# Transposase, IS605 family (Bacteria): minibinder interface notes

Target, which may be one domain of the full protein: MKTYRFKLYRSKKNKKLHRLIDVAGRIYNHLIALHRRYYRLYGKHLNVNKLMKHITELKKRRRFAFWNQLGSQAIQDIAQRIERNYKLFFKNQKRGIKTAPPSFKKIRKYKSFTLKQTGYKMLEGNKIIIMGNVYKYSKSRNIEGKIKTLTVKRDLLGYIYIHLTCETKETAVEPRSGKSAT

Starting binder, 74 residues: QDYDVDLTKEEIKEVDEALKKLKKETGKSFKLNRKDYNEVFDIINHYKIFAKKGISKKVIKEMLKQIEEYLDKR

In silico complex, binder last:
């Protein structure tokens, strides 16, 4: 697996990606609140599968319809990030290491969302479609291998980057009597 | 950006009923703006989806406590 990182060129359309990252942050904080309320009520951790069932029900309500702008893959990734962070917290707690459980984040500090199979398409040259809009990026390298995920990430200065995680096939020269080409 | 939408009349009634229960339990009255109605409704909604059938007195008590904590700290 290899990750490529490219900066998006500035465009008025980048506002739409900032909006999607803001939506991701709002979902993240809602899921943190939901986890905390569940734990406070039942004394046990809400598992990610049950959480996803609650998310499916919530998305159908008018109040939460705006979550659908992000798509189900990105929402699932948010829930999985939270689950991984809870698992790490519980592991550290068992080891006597003092850490905090996952906590709320300021929306302006929420950094990214991740797409897996759908929601983006690479175009020829330095262009990419993300959630129905075309963006240009600084393509400093050729992209090799099969793209498995796209992460859209912003920094503290408001620049947006695309991170492409690619599965590369082994294309090295097969060893003759033991070793590949040098 | 404001992603909040107006609650339905029935949803507003749910929030108002919860506030009446809170006043009966604690003596506190609160004035809610639009954001507060949405946040209190979200709390109510969470406890409703946690309870499979019927909301027990324990669940209602915890729900009211969460509403009070939000309104005190907002």
């Amino acid at each position: 697996m290899k990750t490529y990182r490219f900066k998006l060129y500035r465009s008025k359309k980048n506002k739409k990606l900032h909006r999607l990252i803001d939506v991701a942050g709002r979902i993240y904080n809602h899921l943190i609140a939901l986890h905390r309320r569940y734990y406070r009520l039942y004394g046990k951790h809400l598992n990610v599968n049950k959480l996803m069932k609650h998310i499916t029900e919530l998305k159908k309500r008018r109040r939460f319809a705006f979550w659908n702008q992000l798509g189900s893959q990105a929402i699932q990734d948010i829930a999985q990030r939270i689950e991984r962070n809870y698992k790490l917290f519980f592991k550290n707690q068992k080891r006597g290491i003092k850490t905090a459980p996952p906590s709320f984040k300021k929306i302006r500090k929420y950094k990214s969302f991740t797409l897996k199979q759908t929601g983006y398409k690479m175009l020829e040259g330095n262009k990419i479609i993300i959630m129905g809009n075309v963006y240009k990026y600084s393509k400093s390298r050729n992209i090799e291998g099969k793209i498995k995920t796209l992460t859209v990430k912003r920094d503290l200065l408001g620049y947006i980057y695309i991170h492409l995680t690619c599965e590369t096939k082994e294309t090295a020269v097969e060893p003759r009597s033991g070793k590949s080409a040098t | 950006q404001d992603y909040d939408v107006d609650l339905t009349k029935e949803e507003i009634k749910e929030v108002d009923e919860a506030l009446k229960k809170l006043k009966k339990e604690t003596g506190k009255s609160f004035k809610l703006n639009r954001k507060d109605y949405n946040e209190v409704f979200d709390i109510i909604n969470h406890y409703k989806i946690f309870a499979k059938k019927g909301i027990s007195k324990k669940v209602i008590k915890e729900m009211l406590k969460q509403i009070e904590e939000y309104l005190d700290k907002r």

Everything below is computed, not measured: the complexes are modelled structures, and the effect of each sequence change was read from how favorably a structure prediction model judged the interface.

## Helix 3 beside target Arg40

The candidate p.Lys65Glu changed a residue on binder helix 3. Computed binding went up, and the mutation was carried into the template. Lys65 had sat close to target Arg40, placing two positive charges near each other. Glu65 formed a salt bridge with Arg40 instead, joining binder Glu62 and Glu69, which already paired with that arginine. Replacing a like charge with an opposite one probably explains much of the gain, although a few contacts in the N-terminal loop also shifted.

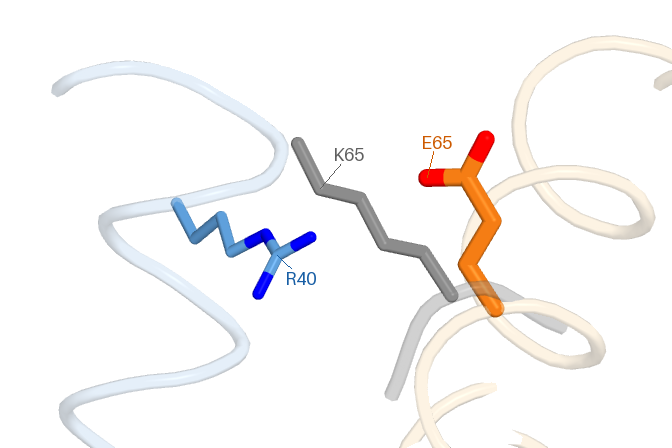
Close-up of p.Lys65Glu beside target Arg40, with the old side chain in gray, the new one in orange and the target residue in blue. Throughout, dashed lines are the polar contacts of just the one model drawn; the text goes by what most predictions agree on, which may be fewer bonds.

## The N-terminal loop

The candidate p.Tyr3Arg + p.Thr8Asp + p.Lys52Gln combined two mutations in the N-terminal loop with one in the loop after helix 2. Together they were predicted to be tolerated, about level with the template, which stayed as it was. Tyr3 had packed against target Val23, Arg26 and Phe66, whereas Arg3 kept only a slight contact with Phe66. Asp8 still lay against target Arg62, as Thr8 had, and added a salt bridge to it. Residue 52 had no steady contact with the target before or after. The new charge pair may have offset the weaker packing at position 3, but the mutations were not separated, so this remains a guess.

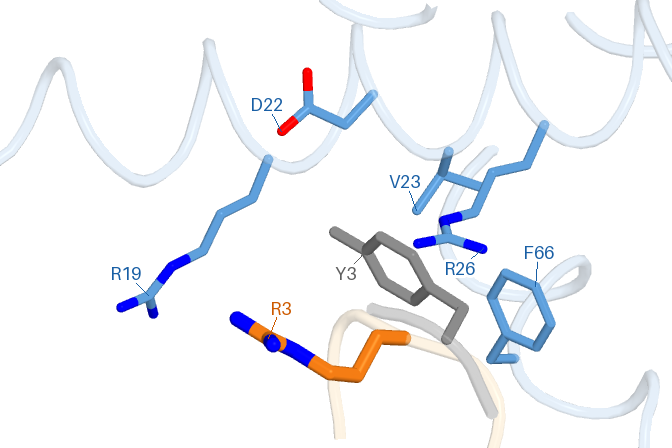
Close-up of p.Tyr3Arg with target Arg19, Asp22, Val23, Arg26 and Phe66.

## Helix 2 and the Arg61 to Phe64 stretch

The candidate p.Asn38Asp altered the start of helix 2. It came out neither ahead nor behind in the prediction, and the template was kept. Asn38 had both packed against target Arg63 and hydrogen-bonded to it. Asp38 kept the packing, but the model showed no salt bridge, even though an acid facing an arginine might be expected to form one. Losing one polar contact without gaining a charge pair fits a neutral result.

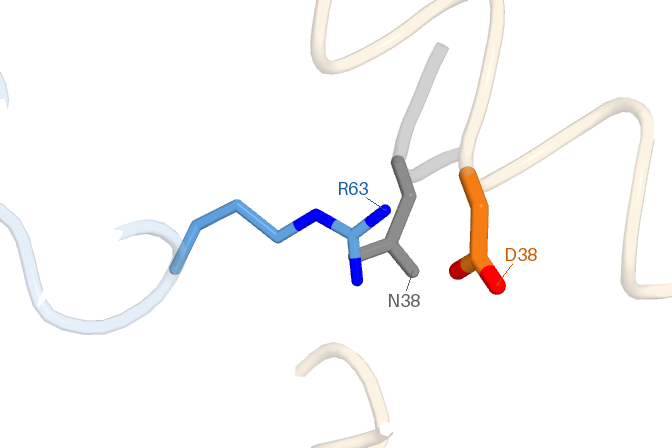
Close-up of p.Asn38Asp with target Arg63.

In the candidate p.Asn45Gln, a helix 2 side chain grew longer by one carbon while keeping its amide. It came out ahead in the prediction and became part of the template. Asn45 had rested on target Leu58 and Phe64. Gln45 kept the contact with Phe64, gave up the one with Leu58 and gained a hydrogen bond to Arg61. The extra reach probably helped the amide find a polar partner. Nearby, binder Asp4 now formed a salt bridge with Arg63, and binder Glu11 paired with Arg62 rather than Arg61, so the benefit may not belong to residue 45 alone.

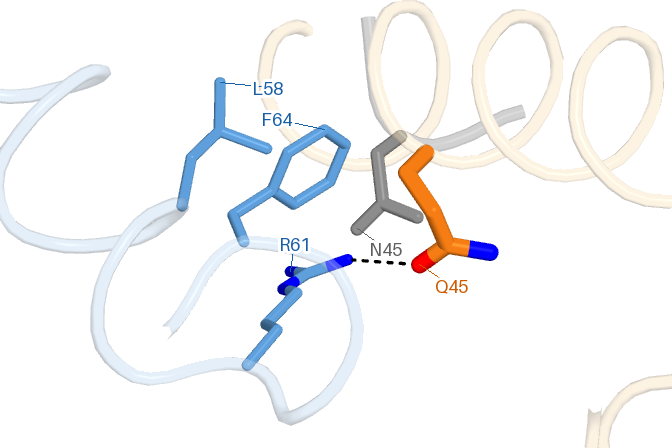
Close-up of p.Asn45Gln with target Leu58, Arg61 and Phe64.

The candidate p.Ile49Arg put a long, positively charged side chain further along helix 2. It was predicted to be strongly damaging, and the mutation was dropped. Ile49 had packed against target His54 and Leu58; Arg49 kept only the contact with His54. The salt bridge between binder Glu69 and target Arg40 was also lost, some distance away. A likely reason is that a positive charge was poorly suited to a site that offered a greasy contact and had Arg61 close by.

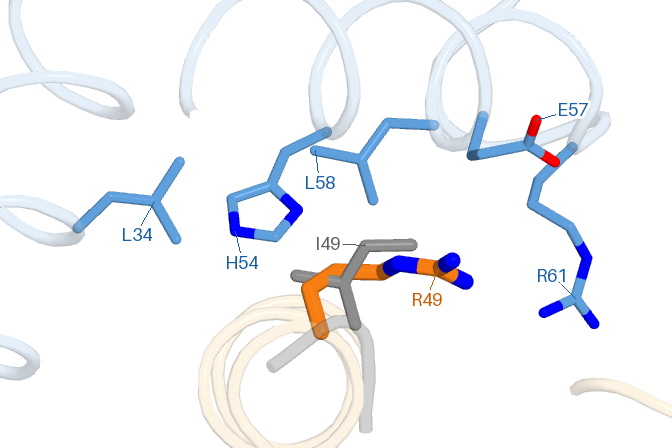
Close-up of p.Ile49Arg with target Leu34, His54, Glu57, Leu58 and Arg61.

The candidate p.Val5Ala + p.Phe41Ile + p.His46Arg joined a loop mutation to two on helix 2. Computed binding went down sharply, so the template did not change. Val5 had made only light contact with target Arg62 and Arg63, while Phe41 had packed against Arg63. His46 had done more, hydrogen-bonding to His30 and Arg37 and resting on His30 and Leu34. The model could not place any of the three replacements reliably. Bringing an arginine toward Arg37 is one plausible source of trouble, but the combination does not show which mutation did the harm.

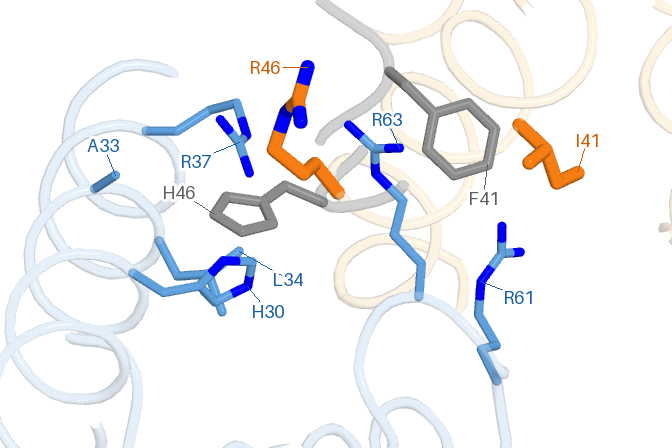
Close-up of p.His46Arg and p.Phe41Ile with target His30, Ala33, Leu34, Arg37, Arg61 and Arg63.

The candidate p.Phe41Lys replaced the same helix 2 phenylalanine on its own. It was predicted to be tolerated, with computed binding about equal to the template's, and was not carried forward. The packing of Phe41 on target Arg63 disappeared, and Lys41 came near Arg61, a charge of the same sign. Several neighbors shifted: Gln45 moved its packing from Phe64 to Arg61, and Val5 settled on Arg63. On paper the swap looks unfavorable, and the contacts do not clearly explain why it cost so little.

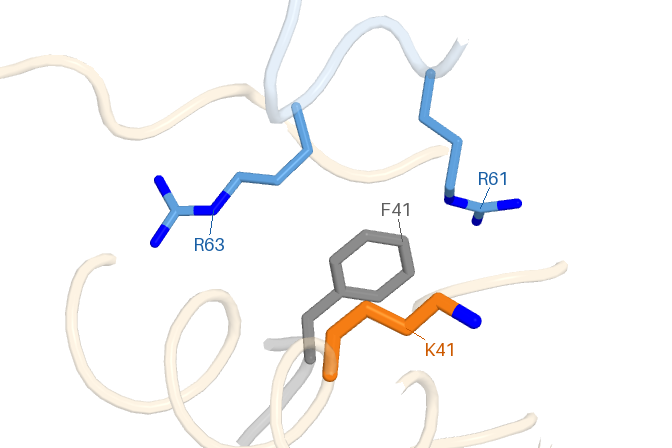
Close-up of p.Phe41Lys with target Arg61 and Arg63.

The candidate p.Thr8Ser + p.Ile49Gln + p.Glu62Asp spread three mutations over the loop, helix 2 and helix 3. The set left computed binding essentially unchanged, and the template stood. Ser8 packed against target Arg62 just as Thr8 had. Gln49 held on to His54 but lost Leu58, the same direct loss seen with Arg49. Asp62, one carbon shorter than Glu62, preserved the salt bridge to Arg40 and the contact with Leu41, though it no longer packed against Arg40. Since Gln49 is polar but uncharged, the comparison suggests that charge, more than the lost Leu58 contact, was the problem with arginine at position 49. The accompanying mutations leave some doubt.

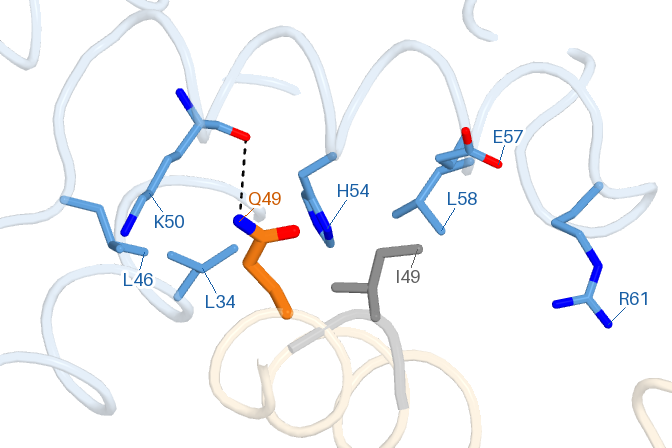
Close-up of p.Ile49Gln with target Leu34, Leu46, Lys50, His54, Glu57, Leu58 and Arg61.

## Helix 2 over Arg37 and Leu41

The candidate p.Tyr47Arg changed a helix 2 tyrosine facing a target helix. It fell far behind the template in the prediction and was discarded. Tyr47 had packed against target Arg37 and Leu41. Arg47 made only faint contact with Leu41 and Tyr42, and none was recorded with Arg37. Binder Glu39 gained a salt bridge with Arg37, which evidently did not compensate. The loss of the broad aromatic side chain is the likeliest cause.

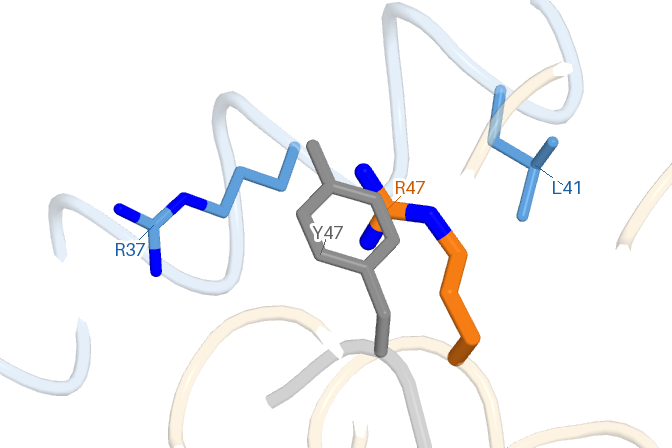
Close-up of p.Tyr47Arg with target Arg37 and Leu41.

The candidate p.Tyr47Glu placed an acid at the same position. This, too, was predicted to be highly damaging, and Tyr47 remained in the template. An acid might have been expected to pair with target Arg37, but the model gave Glu47 no reliable placement, and the tyrosine's packing on Arg37 and Leu41 was gone. With charges of either sign failing here, the missing aromatic contact seems a better explanation than charge alone.

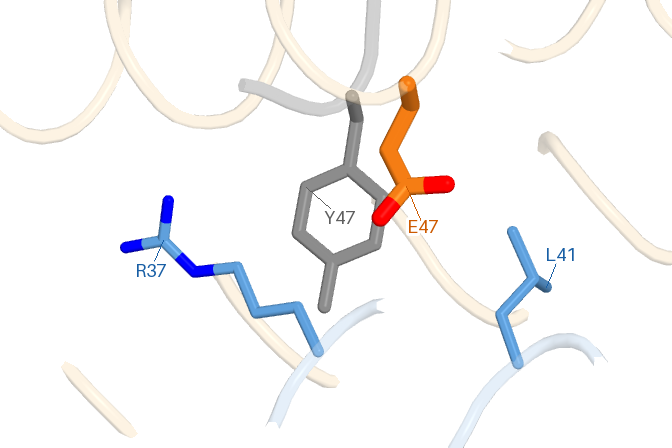
Close-up of p.Tyr47Glu with target Arg37 and Leu41.

The candidate p.Asp4Tyr + p.His46Asp + p.Phe50Met changed one loop residue and two on helix 2. The combination was predicted to be advantageous, and all three mutations entered the template. Asp4 gave up its salt bridge with target Arg63, while Tyr4 hydrogen-bonded to Arg26. Asp46 kept a hydrogen bond to His30, gained one to His54 and formed a salt bridge with Arg37, still packing against His30 and Leu34. Met50 retained the greasy contacts of Phe50 with Leu34, Arg37, Tyr38 and Leu41, lost His54, and hydrogen-bonded to Tyr42 through its backbone. An acid among Arg37 and two histidines makes chemical sense, but the gain belongs to the set, since none of the three was tested alone.

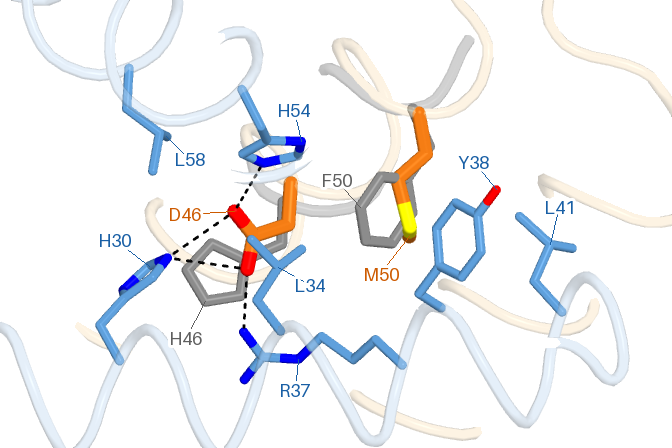
Close-up of p.Phe50Met and p.His46Asp with target His30, Leu34, Arg37, Tyr38, Leu41, His54 and Leu58.

## Around Arg62, Arg61 and Arg37

The candidate p.Thr8Leu returned to the N-terminal loop with a larger, fully greasy side chain. It was predicted to be tolerated, with no real change, and the template kept Thr8. Leu8 packed against target Arg62 as the threonine had, and no other contact changed. The site probably asks little of its side chain, which also agrees with the neutral sets containing Asp8 and Ser8.

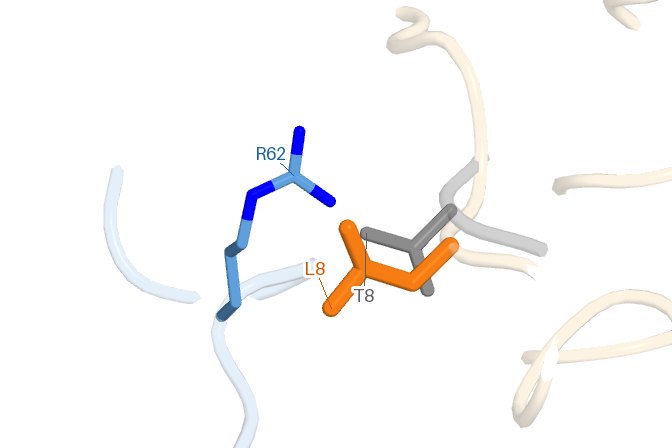
Close-up of p.Thr8Leu with target Arg62.

The candidate p.Gln45Ile exchanged the helix 2 amide for a branched, greasy side chain. Computed binding neither rose nor fell appreciably, so Gln45 stayed. Ile45 lost the hydrogen bond to target Arg61 but packed against Leu58 as well as Arg61 and Phe64. Greasy contact probably made up for the lost polar one. The surroundings also moved, with binder Glu11 exchanging its salt bridge to Arg62 for a hydrogen bond to that residue's backbone.

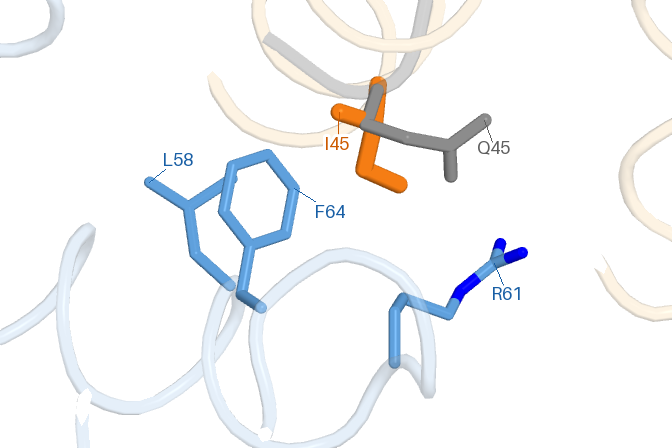
Close-up of p.Gln45Ile with target Leu58, Arg61 and Phe64.

The candidate p.Gln66Asp introduced another acid on helix 3. It finished level with the template in the prediction and was not adopted. Gln66 had packed against target Arg37, and Asp66 formed a salt bridge with it. Binder Asp46 already paired with that arginine, so a second acid may have had little to add. Tyr47 also lost its packing on Leu41 in this model.

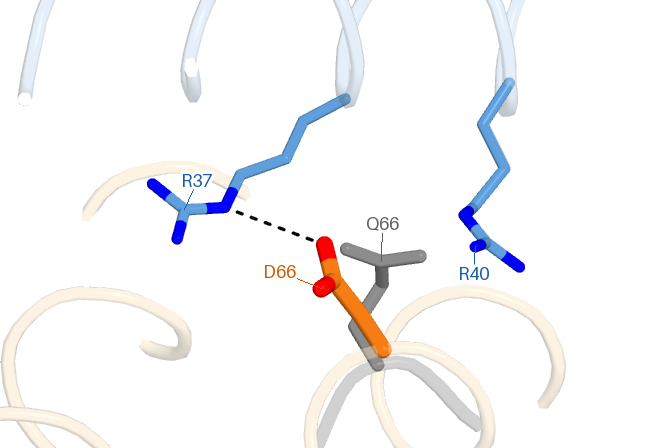
Close-up of p.Gln66Asp with target Arg37 and Arg40.

The candidate p.Lys48Val removed a positive charge from helix 2. It was predicted to be neutral, and Lys48 remained. The lysine had been near target Arg61, a like charge, while Val48 only grazed that residue. Relief from repulsion might have been expected to help, but the valine gained little contact of its own, and Lys48 may have been far enough away to do little harm.

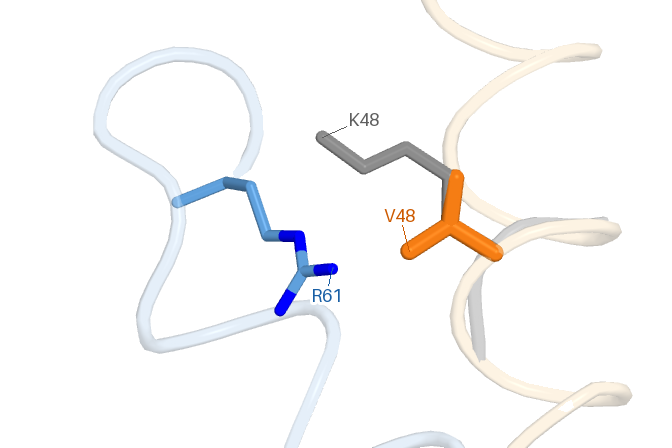
Close-up of p.Lys48Val with target Arg61.

## The assembled interface

The overall best design carried p.Asp4Tyr, p.Asn45Gln, p.His46Asp, p.Phe50Met and p.Lys65Glu. It was predicted to be far better than the starting binder, with a confidently modelled interface.

Best design: QDYYVDLTKEEIKEVDEALKKLKKETGKSFKLNRKDYNEVFDIIQDYKIMAKKGISKKVIKEMLEQIEEYLDKR

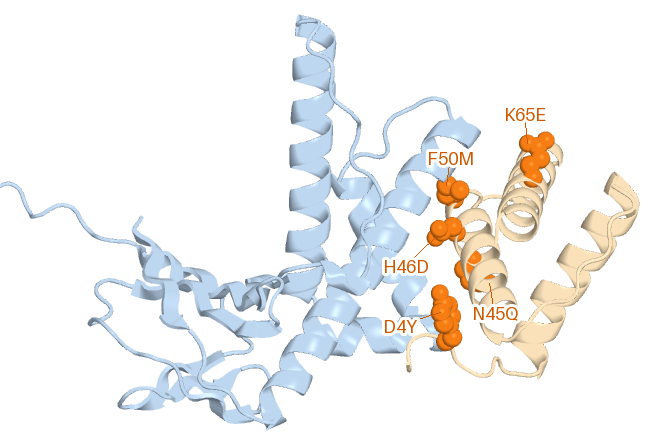
The whole final complex, with the target in pale blue, the binder in pale orange and the side chains that differ from the start as orange spheres.

## What this target wants from a binder

The predictions favored a binder whose helix 2 lay against the target with greasy and aromatic side chains, flanked by acids that met its many arginines. Position 47 made the clearest demand: keep the tyrosine, because both charged replacements were predicted to be highly damaging. Position 49 favored an uncharged side chain. Isoleucine served well and glutamine was tolerated within a set, but arginine was to be avoided. Position 50 needed a sizeable greasy residue, with methionine favored only as part of a combination.

On helix 3, acids at 62, 65 and 69 suited target Arg40, and the change at 65 had the clearest support. Position 46 appeared to favor an acid near Arg37, His30 and His54, though both replacements tried there came with other mutations. At 45, a side chain longer than asparagine was favored, whether glutamine or the similarly ranked isoleucine.

Acids were not a universal remedy. Additions at 38 and 66 brought no predicted gain, nor did one at 8 within a set. Nor was every positive charge harmful, since lysine was tolerated at 41 and 48. The predictions favored placing an acid where it replaces a repulsive contact or finds an arginine not already well paired, while leaving the greasy core of helix 2 intact.